# Reading an antibody interface through its side chains

The target is a DUF7793 domain-containing protein from Flavobacteriaceae, and the binder is an antibody Fv. Every structure and binding effect here is predicted by a model, not measured.

Target: MKAENAYASFEIKEGVLFFIYKEGIDIDLATARKIVSFRLNYQKGKKYPVLCNVNGIRSIDVNARRFLATEGSVLIKAVALVSDTPLSLILSEIFIKGNSPTVPARVCINEKEGMDYLSEFL

Starting design: VH: EVQLVQSGAEVKKPGSSVKVSCKASGYTFTSGTISWVRQAPGQGLEWMGEINPANGDTYYAQKFQGRVTITADESTSTAYMELSSLRSEDTAVYYCARSKRWLGALEYWGQGTLVTVSS VL: NFMLTQPHSVSESPGKTVTISCTRSSGNIGDLFVQWYQQRPGSAPTTVIYRDDERPSGVPDRFSGSIDSSSNSASLTISGLKTEDEADYYCQSVDETTVERVFGGGTKLTVL

Computed backbone of the complex, before any changes:
């Protein structure tokens, strides 16, 4: 079942939550809280490994990164950050190094690499 | 074993162009990126740009924007770097190098191609 | 835009330990991973450290990498120096503003 809002699209396939940020999105703390609230409602209390495509993110501030790496990781088993542009890779590496995510996290160049990683958490 | 084999040395005149090839083997050519890095005699390393062969996307260092073109041919597993409007300052060894992802570690390097620009 | 500054040269005796610094002039070196490359004369570079402190297969454990946020620097440490370690060493990071790989100026290690 696919769902979307102004910030991202969500779809559960093969036991994995596919999470795709919209193109050109800027994420501050208020936006991050809204995105997480929508994700939690979509998950209906079930934990999933998440394949997160971050290519659409233009910017994400320090408070949003801290929130998403900690409180915002509720109901996530593990996350694969799919980063297939240099900017998206930079944002993903800053996120992991700067915020010590509370769930297992890995930066991946493509969906296949991400799914391979997440298979350990099904 | 992963190998990157580059084309041979070239001598060029100022104002001309050079195109260096980099043939990859021993891995899935589209599973990572190829960077081009040059080194002038007695000098350090300088990144020129990077391509993802899976889709042809390229990113160039600002210094070379407008003069460098990086391409890839999946059917031959070969990347190319073309540098135009050559000057004597472009005399260098040009390396290709493979990374698993954008801006990651350059794990495997070609043997280098000396390009000499002189009148 | 930033520079990665390395000492031009360092020297030390076989069996001893050397540390090569790599200082970032602005921004935070800890935000993005640092790689270290070894280049012997006449050869292409090879990776000796990636992701700040990890070694590729085949690189001896006497090579180690570290980050010091207080000095905004990365370091390559080589213990138990061997004559085969004589080479040029380059650090590499990423400029998050220009989205480019940035190399340090290089350090010539002499083992005497």
């Amino acid at each position: 079942m696919k769902a979307e809002n102004a910030y991202a699209s969500f779809e559960i396939k093969e036991g994995v939550l596919f999470f795709i940020y919209k193109e050109g999105i800027d994420i501050d703390l208020a936006t991050a809280r809204k995105i997480v609230s929508f994700r939690l409602n979509y998950q209906k209390g079930k934990k999933y490994p998440v394949l997160c495509n971050v290519n659409g993110i233009r910017s994400i501030d320090v408070n949003a990164r801290r929130f998403l790496a900690t409180e915002g990781s509720v109901l996530i088993k593990a996350v694969a950050l799919v980063s297939d542009t240099p900017l998206s890779l930079i944002l993903s590496e800053i996120f992991i190094k700067g915020n010590s995510p509370t769930v297992p996290a890995r930066v991946c160049i493509n969906e296949k690499e991400g799914m391979d990683y997440l298979s350990e958490f099904l | 074993e992963v190998q990157l084999v580059q084309s041979g040395a070239e001598v060029k005149k100022p104002g001309s162009s050079v195109k260096v090839s980099c043939k990859a083997s021993g891995y899935t050519f589209t599973s990572g990126t190829i960077s081009w890095v040059r080194q002038a005699p007695g000098q350090g390393l300088e990144w020129m740009g990077e391509i993802n062969p899976a889709n042809g996307d390229t990113y160039y260092a600002q210094k070379f924007q407008g003069r460098v073109t990086i391409t890839a041919d999946e059917s031959t597993s070969t990347a190319y770097m073309e540098l135009s409007s050559l000057r004597s300052e472009d005399t260098a060894v040009y390396y290709c190098a493979r990374s698993k992802r954008w801006l990651g570690a350059l794990e495997y390097w070609g043997q280098g191609t000396l390009v000499t620009v002189s009148s | 835009n930033f520079m990665l500054t390395q000492p031009h040269s360092v020297s030390e005796s076989p069996g001893k330990t050397v540390t090569i610094s790599c200082t970032r002039s602005s921004g935070n070196i800890g935000d993005l991973f640092v790689q270290w490359y070894q280049q012997r004369p006449g050869s292409a570079p090879t990776t000796v450290i990636y992701r700040d402190d990890e070694r590729p297969s085949g690189v001896p454990d006497r090579f180690s990498g570290s980050i010091d946020s207080s000095s905004n620097s990365a370091s390559l440490t080589i213990s138990g120096l061997k004559t085969e370690d004589e080479a040029d060493y380059y650090c590499q990071s990423v400029d998050e503003t220009t989205v480019e790989r940035v190399f340090g100026g290089g350090t010539k290690l002499t083992v005497l």

Numbering is sequential along each chain. The antibody sits across a mostly helical stretch from target D84 to K97. Heavy-chain W102 covers the D84 end, while heavy-chain L103 and light-chain L32, V94 and V99 gather around target I90. At the other end, target K97 meets light-chain D52 and the backbone of CDR-L1.

Each design is compared with the incumbent, the best so far, and its changes carry forward only if it ranks higher.

## 1. Light-chain E96Y

Light-chain E96, in CDR-L3, rests against target I90. The predicted effect of E96Y is weaker binding. The model cannot place this variant confidently, so no contacts explain the loss.

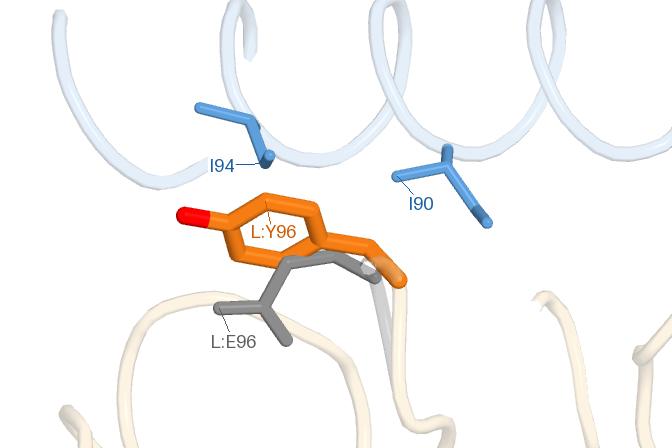
Light-chain E96Y, with the old side chain in gray, the new one in orange, and target I90 and I94 in blue. These views use one predicted model apiece and draw its polar contacts as dashes; the text goes by what most predictions agree on, which may be fewer bonds.

## 2. Light-chain V94I

In the same loop, light-chain V94 also touches target I90. The model suggests that V94I leaves affinity about where it was. Isoleucine keeps the contact, and its extra carbon apparently adds little. Valine stays.

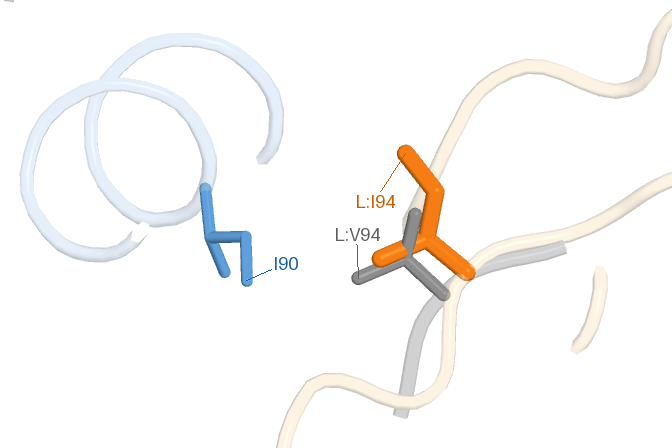
Light-chain V94I beside target I90.

## 3. Heavy-chain L103Y

Heavy-chain L103, in CDR-H3, lies against target P86 and I90. The L103Y variant is predicted to lose much of its affinity. No reliable pose emerges, but tyrosine may be too bulky and polar for a spot that fits leucine.

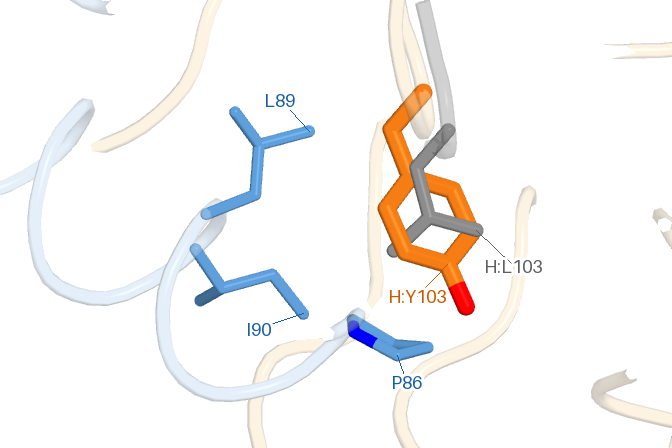
Heavy-chain L103Y with target P86, L89 and I90.

## 4. Heavy-chain W102L and light-chain G30E

Heavy-chain W102 covers target D84, T85, P86 and L89 and hydrogen-bonds to the D84 backbone. The backbone of light-chain G30 bonds to target K97. With W102L and G30E together, the computed verdict is strongly detrimental.

The pose is uncertain. Losing the broad indole ring could be responsible, as could replacing a flexible glycine, and this design cannot separate the two.

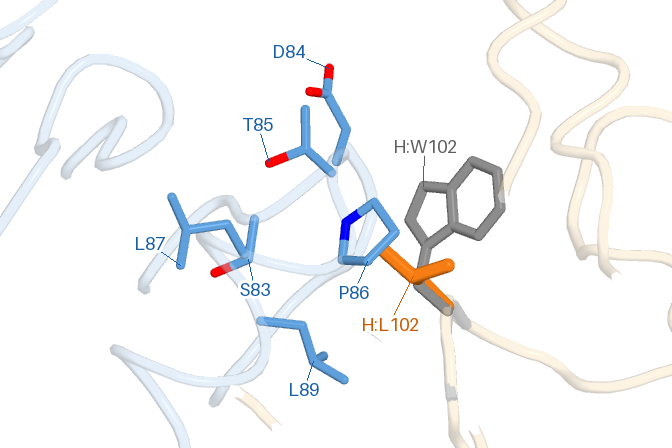
Heavy-chain W102L laid onto the earlier design's pose, near target D84, T85, P86 and L89.

## 5. Light-chain F33Y

Light-chain F33, in CDR-L1, leans on target E93 and K97. F33Y is expected to strengthen binding. Tyrosine touches the same residues, and its hydroxyl plausibly suits these charged neighbors better than a bare ring does. This design becomes the incumbent.

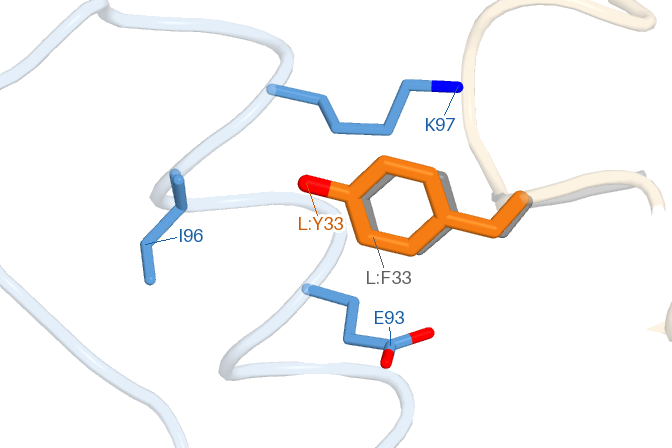
Light-chain F33Y with target E93, I96 and K97.

## 6. Light-chain L32F

Light-chain L32 contacts target I90 and I94, and its backbone bonds to target K97. The model suggests that L32F leaves affinity far lower. It offers no dependable pose, though a rigid ring may fit this helix face less well than a branched chain.

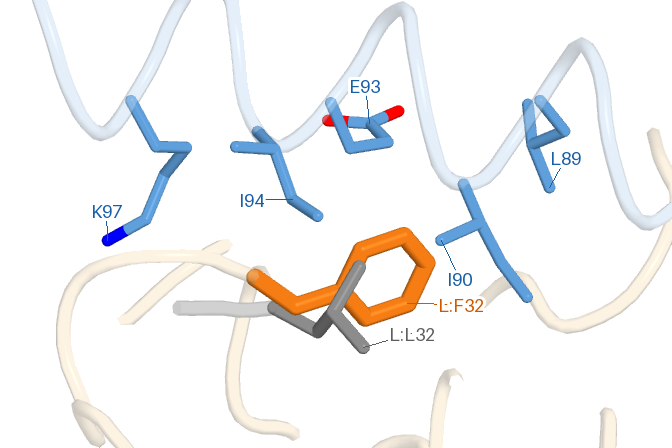
Light-chain L32F with target I90, E93, I94 and K97.

## 7. Heavy-chain N52K

Heavy-chain N52, in CDR-H2, only grazes target I109. The N52K variant is predicted to gain affinity. Lysine reaches target D84 and forms a salt bridge, which probably outweighs the lost contact between light-chain E96 and target I90. The change joins light-chain F33Y in the incumbent.

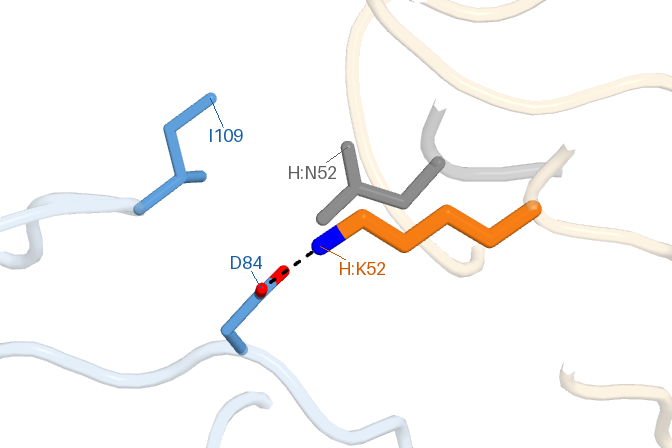
Heavy-chain N52K with target D84 and I109.

## 8. Heavy-chain R101G

In the incumbent, heavy-chain R101 of CDR-H3 lies along target L89 and I109. The computed verdict on R101G is detrimental.

Glycine scarcely reaches target I109. Nearby contacts rearrange: target L89 trades heavy-chain W102 for L103, and CDR-L1 gains contact with target E93 while light-chain L32 leaves target I94. These shifts apparently cannot replace a long side chain.

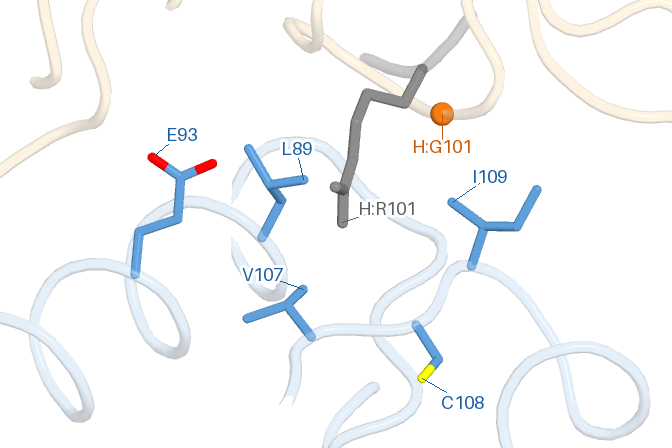
Heavy-chain R101G with target L89, V107 and I109.

## 9. Light-chain D52M

Light-chain D52, in CDR-L2, forms a salt bridge with target K97. The predicted effect of D52M is much weaker binding. Methionine finds no lasting partner, and light-chain G30 also loses its backbone bond to target K97. The aspartate may hold that lysine in position for its other partners.

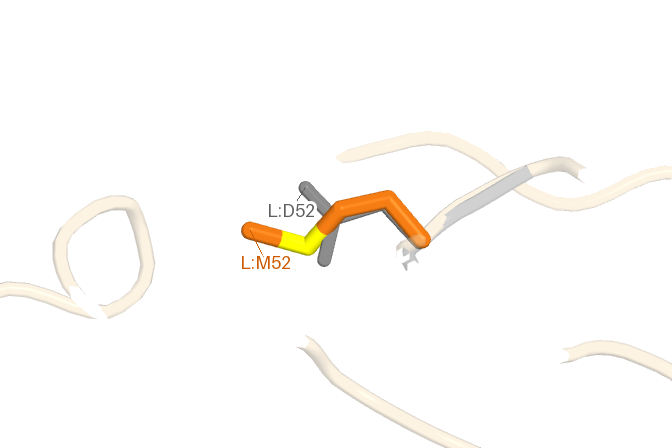
Light-chain D52M, with the old binder laid onto the new pose and no target residue close enough to draw.

## 10. Light-chain V94L and V99I

Both light-chain valines touch target I90, and V99 also meets target P86. The model suggests that V94L and V99I together raise affinity.

The larger side chains keep the same partners, perhaps filling the space more snugly. Light-chain Y33 gains a backbone hydrogen bond to target E93, while heavy-chain W102 slips off target L89. Neither change can take sole credit, and both enter the incumbent.

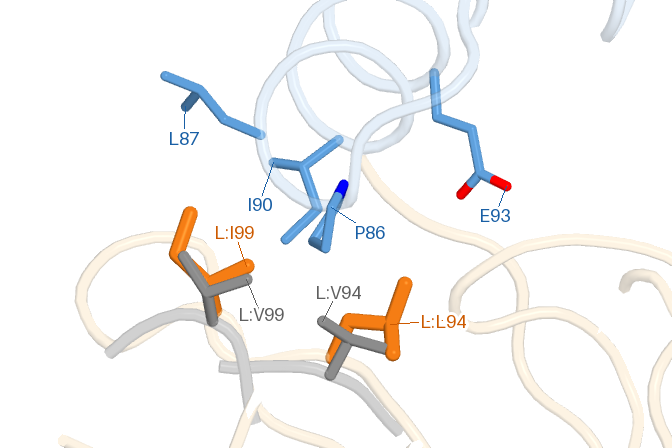
Light-chain V94L and V99I with target P86, L87, I90 and E93.

## 11. Light-chain E96L

Light-chain E96 now rests on target I94. The E96L variant is predicted to lose a great deal of affinity. Leucine touches both target I90 and I94, but the bond from light-chain Y33 to target E93 disappears. The added hydrophobic contact may come at the expense of the surrounding fit.

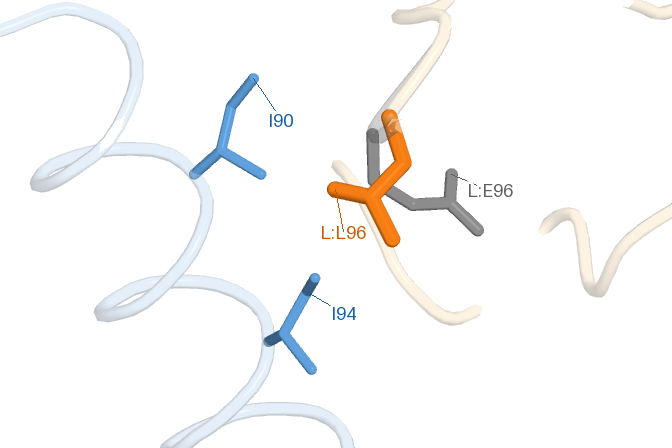
Light-chain E96L with target I90 and I94.

## 12. Light-chain E96Y in a new background

E96Y returns, this time replacing a light-chain glutamate that touches target I94. The computed verdict is again detrimental. Tyrosine reaches target I90 and I94, so the contacts do not explain the loss. Since leucine also fares poorly, glutamate's charge or its preference for water may matter here.

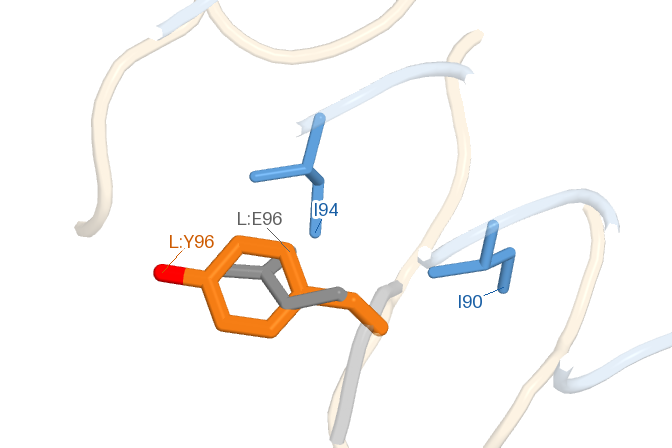
Light-chain E96Y with target I90 and I94.

## 13. Light-chain T97S

Light-chain T97, in CDR-L3, has no consistent contact with the target. T97S is expected to make binding neither stronger nor weaker. Serine makes no lasting contact either, which probably explains the indifference. The incumbent keeps threonine.

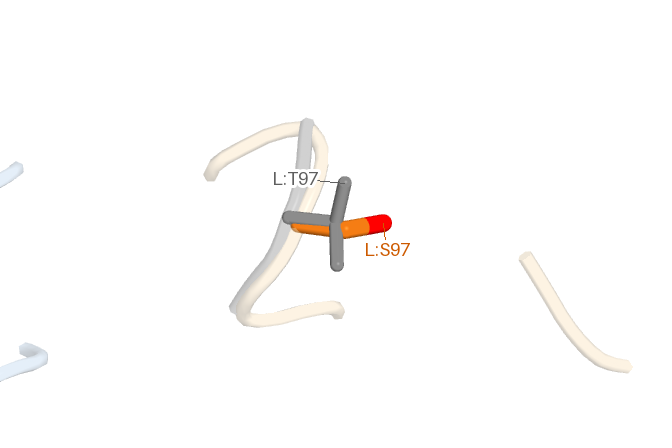
Light-chain T97S, with no target residue near enough to show.

## 14. Heavy-chain L103V

L103V shortens the heavy-chain residue that spans target P86 and I90. The model suggests that this leaves affinity far lower.

Valine keeps target P86 but loses I90. Heavy-chain R101 swaps its bonds to target V107 and E113 for a salt bridge with target E93, and light-chain Y33 loses its backbone bond there. Together with the tyrosine result, this points to a site sized for leucine.

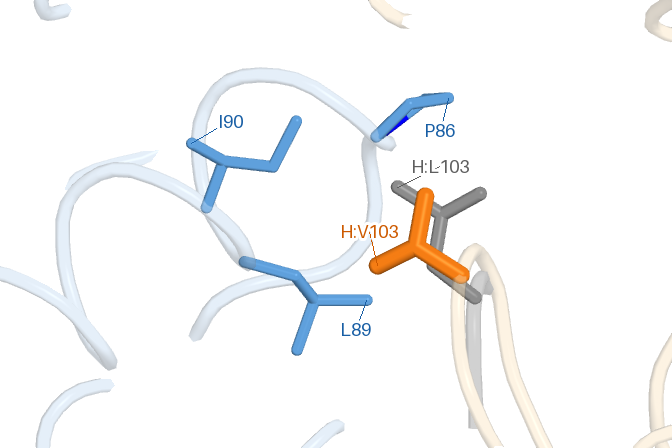
Heavy-chain L103V with target P86, L89 and I90.

## 15. Light-chain D52Y

D52Y puts a neutral ring in place of the light-chain aspartate paired with target K97. The variant is predicted to suffer a large loss of affinity. Tyrosine only brushes the lysine, the pose shifts, and light-chain L32 and Y33 lose their backbone bonds to the target. As with methionine, the missing negative charge is the likely cause.

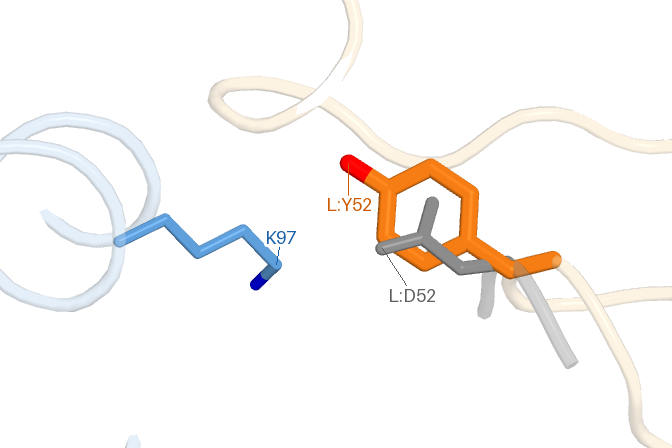
Light-chain D52Y beside target K97.

## 16. Heavy-chain R101N

Heavy-chain R101 now touches target L89 and I109, bonds to the backbone of target V107, and forms a salt bridge with target E113. The computed verdict on R101N is detrimental. Only the contact with target I109 survives. Like glycine, asparagine seems to lack the necessary reach and charge.

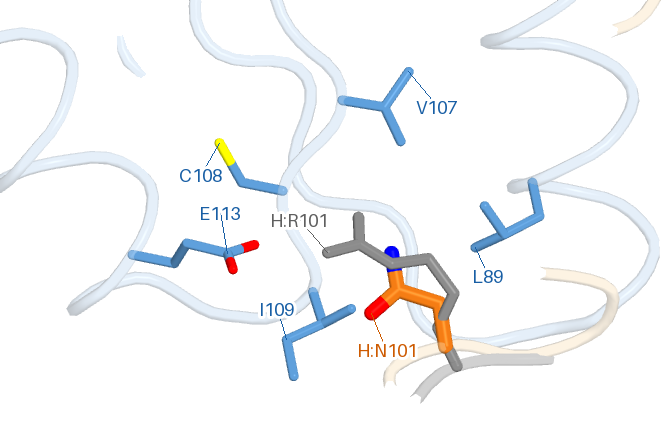
Heavy-chain R101N with target L89, V107, I109 and E113.

## 17. Heavy-chain W102I and light-chain D31R

Heavy-chain W102 covers target D84 to P86 and bonds to the D84 backbone, while light-chain D31 skims target E93, I94, K97 and G98. With W102I and D31R together, binding is predicted to weaken.

Isoleucine keeps the packing and adds target L89 but loses the hydrogen bond, and heavy-chain K52 now bonds to that backbone. Light-chain R31 meets target I94, which light-chain E96 leaves. Light-chain R31 and R51 also sit near target R65 and R106, respectively. Charge repulsion, the missing indole or both could explain the result.

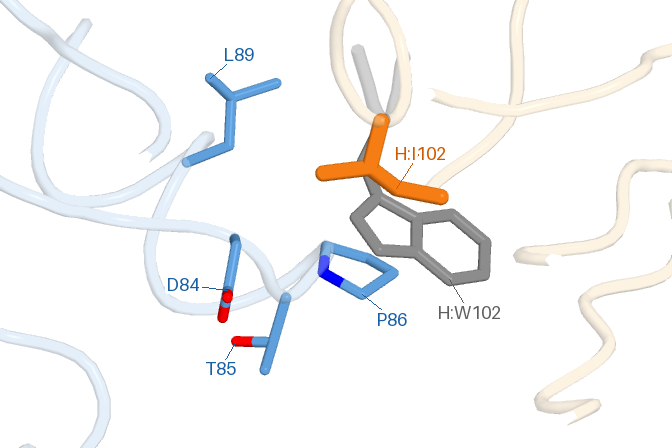
Heavy-chain W102I with target D84, T85, P86 and L89.

## The best design

Design 10 is the best overall, with predicted binding far stronger than at the start. It carries heavy-chain N52K and light-chain F33Y, V94L and V99I, and its interface is modelled with confidence.

Final design: VH: EVQLVQSGAEVKKPGSSVKVSCKASGYTFTSGTISWVRQAPGQGLEWMGEIKPANGDTYYAQKFQGRVTITADESTSTAYMELSSLRSEDTAVYYCARSKRWLGALEYWGQGTLVTVSS VL: NFMLTQPHSVSESPGKTVTISCTRSSGNIGDLYVQWYQQRPGSAPTTVIYRDDERPSGVPDRFSGSIDSSSNSASLTISGLKTEDEADYYCQSLDETTIERVFGGGTKLTVL

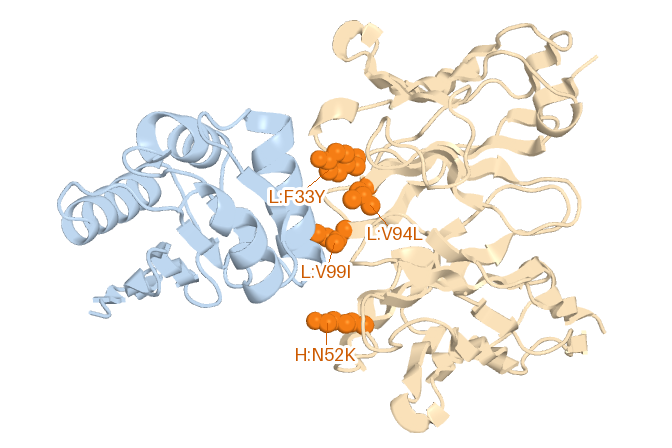
The final complex, with the target in pale blue, the binder in pale orange, and side chains that differ from the start as orange spheres.

## What this target wants

The predictions favor a closely fitted aliphatic center over target P86 and I90: leucine at heavy-chain 103 and light-chain 32, with light-chain L94 and I99 as a pair. Aromatic replacements at the first two positions fare badly, as does shortening heavy-chain L103.

Around that center, they favor complementary charges: heavy-chain K52 for target D84, heavy-chain R101 for target E113, and light-chain D52 for target K97. Tyrosine is preferred to phenylalanine at light-chain 33. Heavy-chain W102 looks worth keeping, although it is only ever replaced alongside another change.

The predictions argue against removing those salt bridges, and against trading light-chain E96 for leucine or tyrosine, even though both touch more of the target.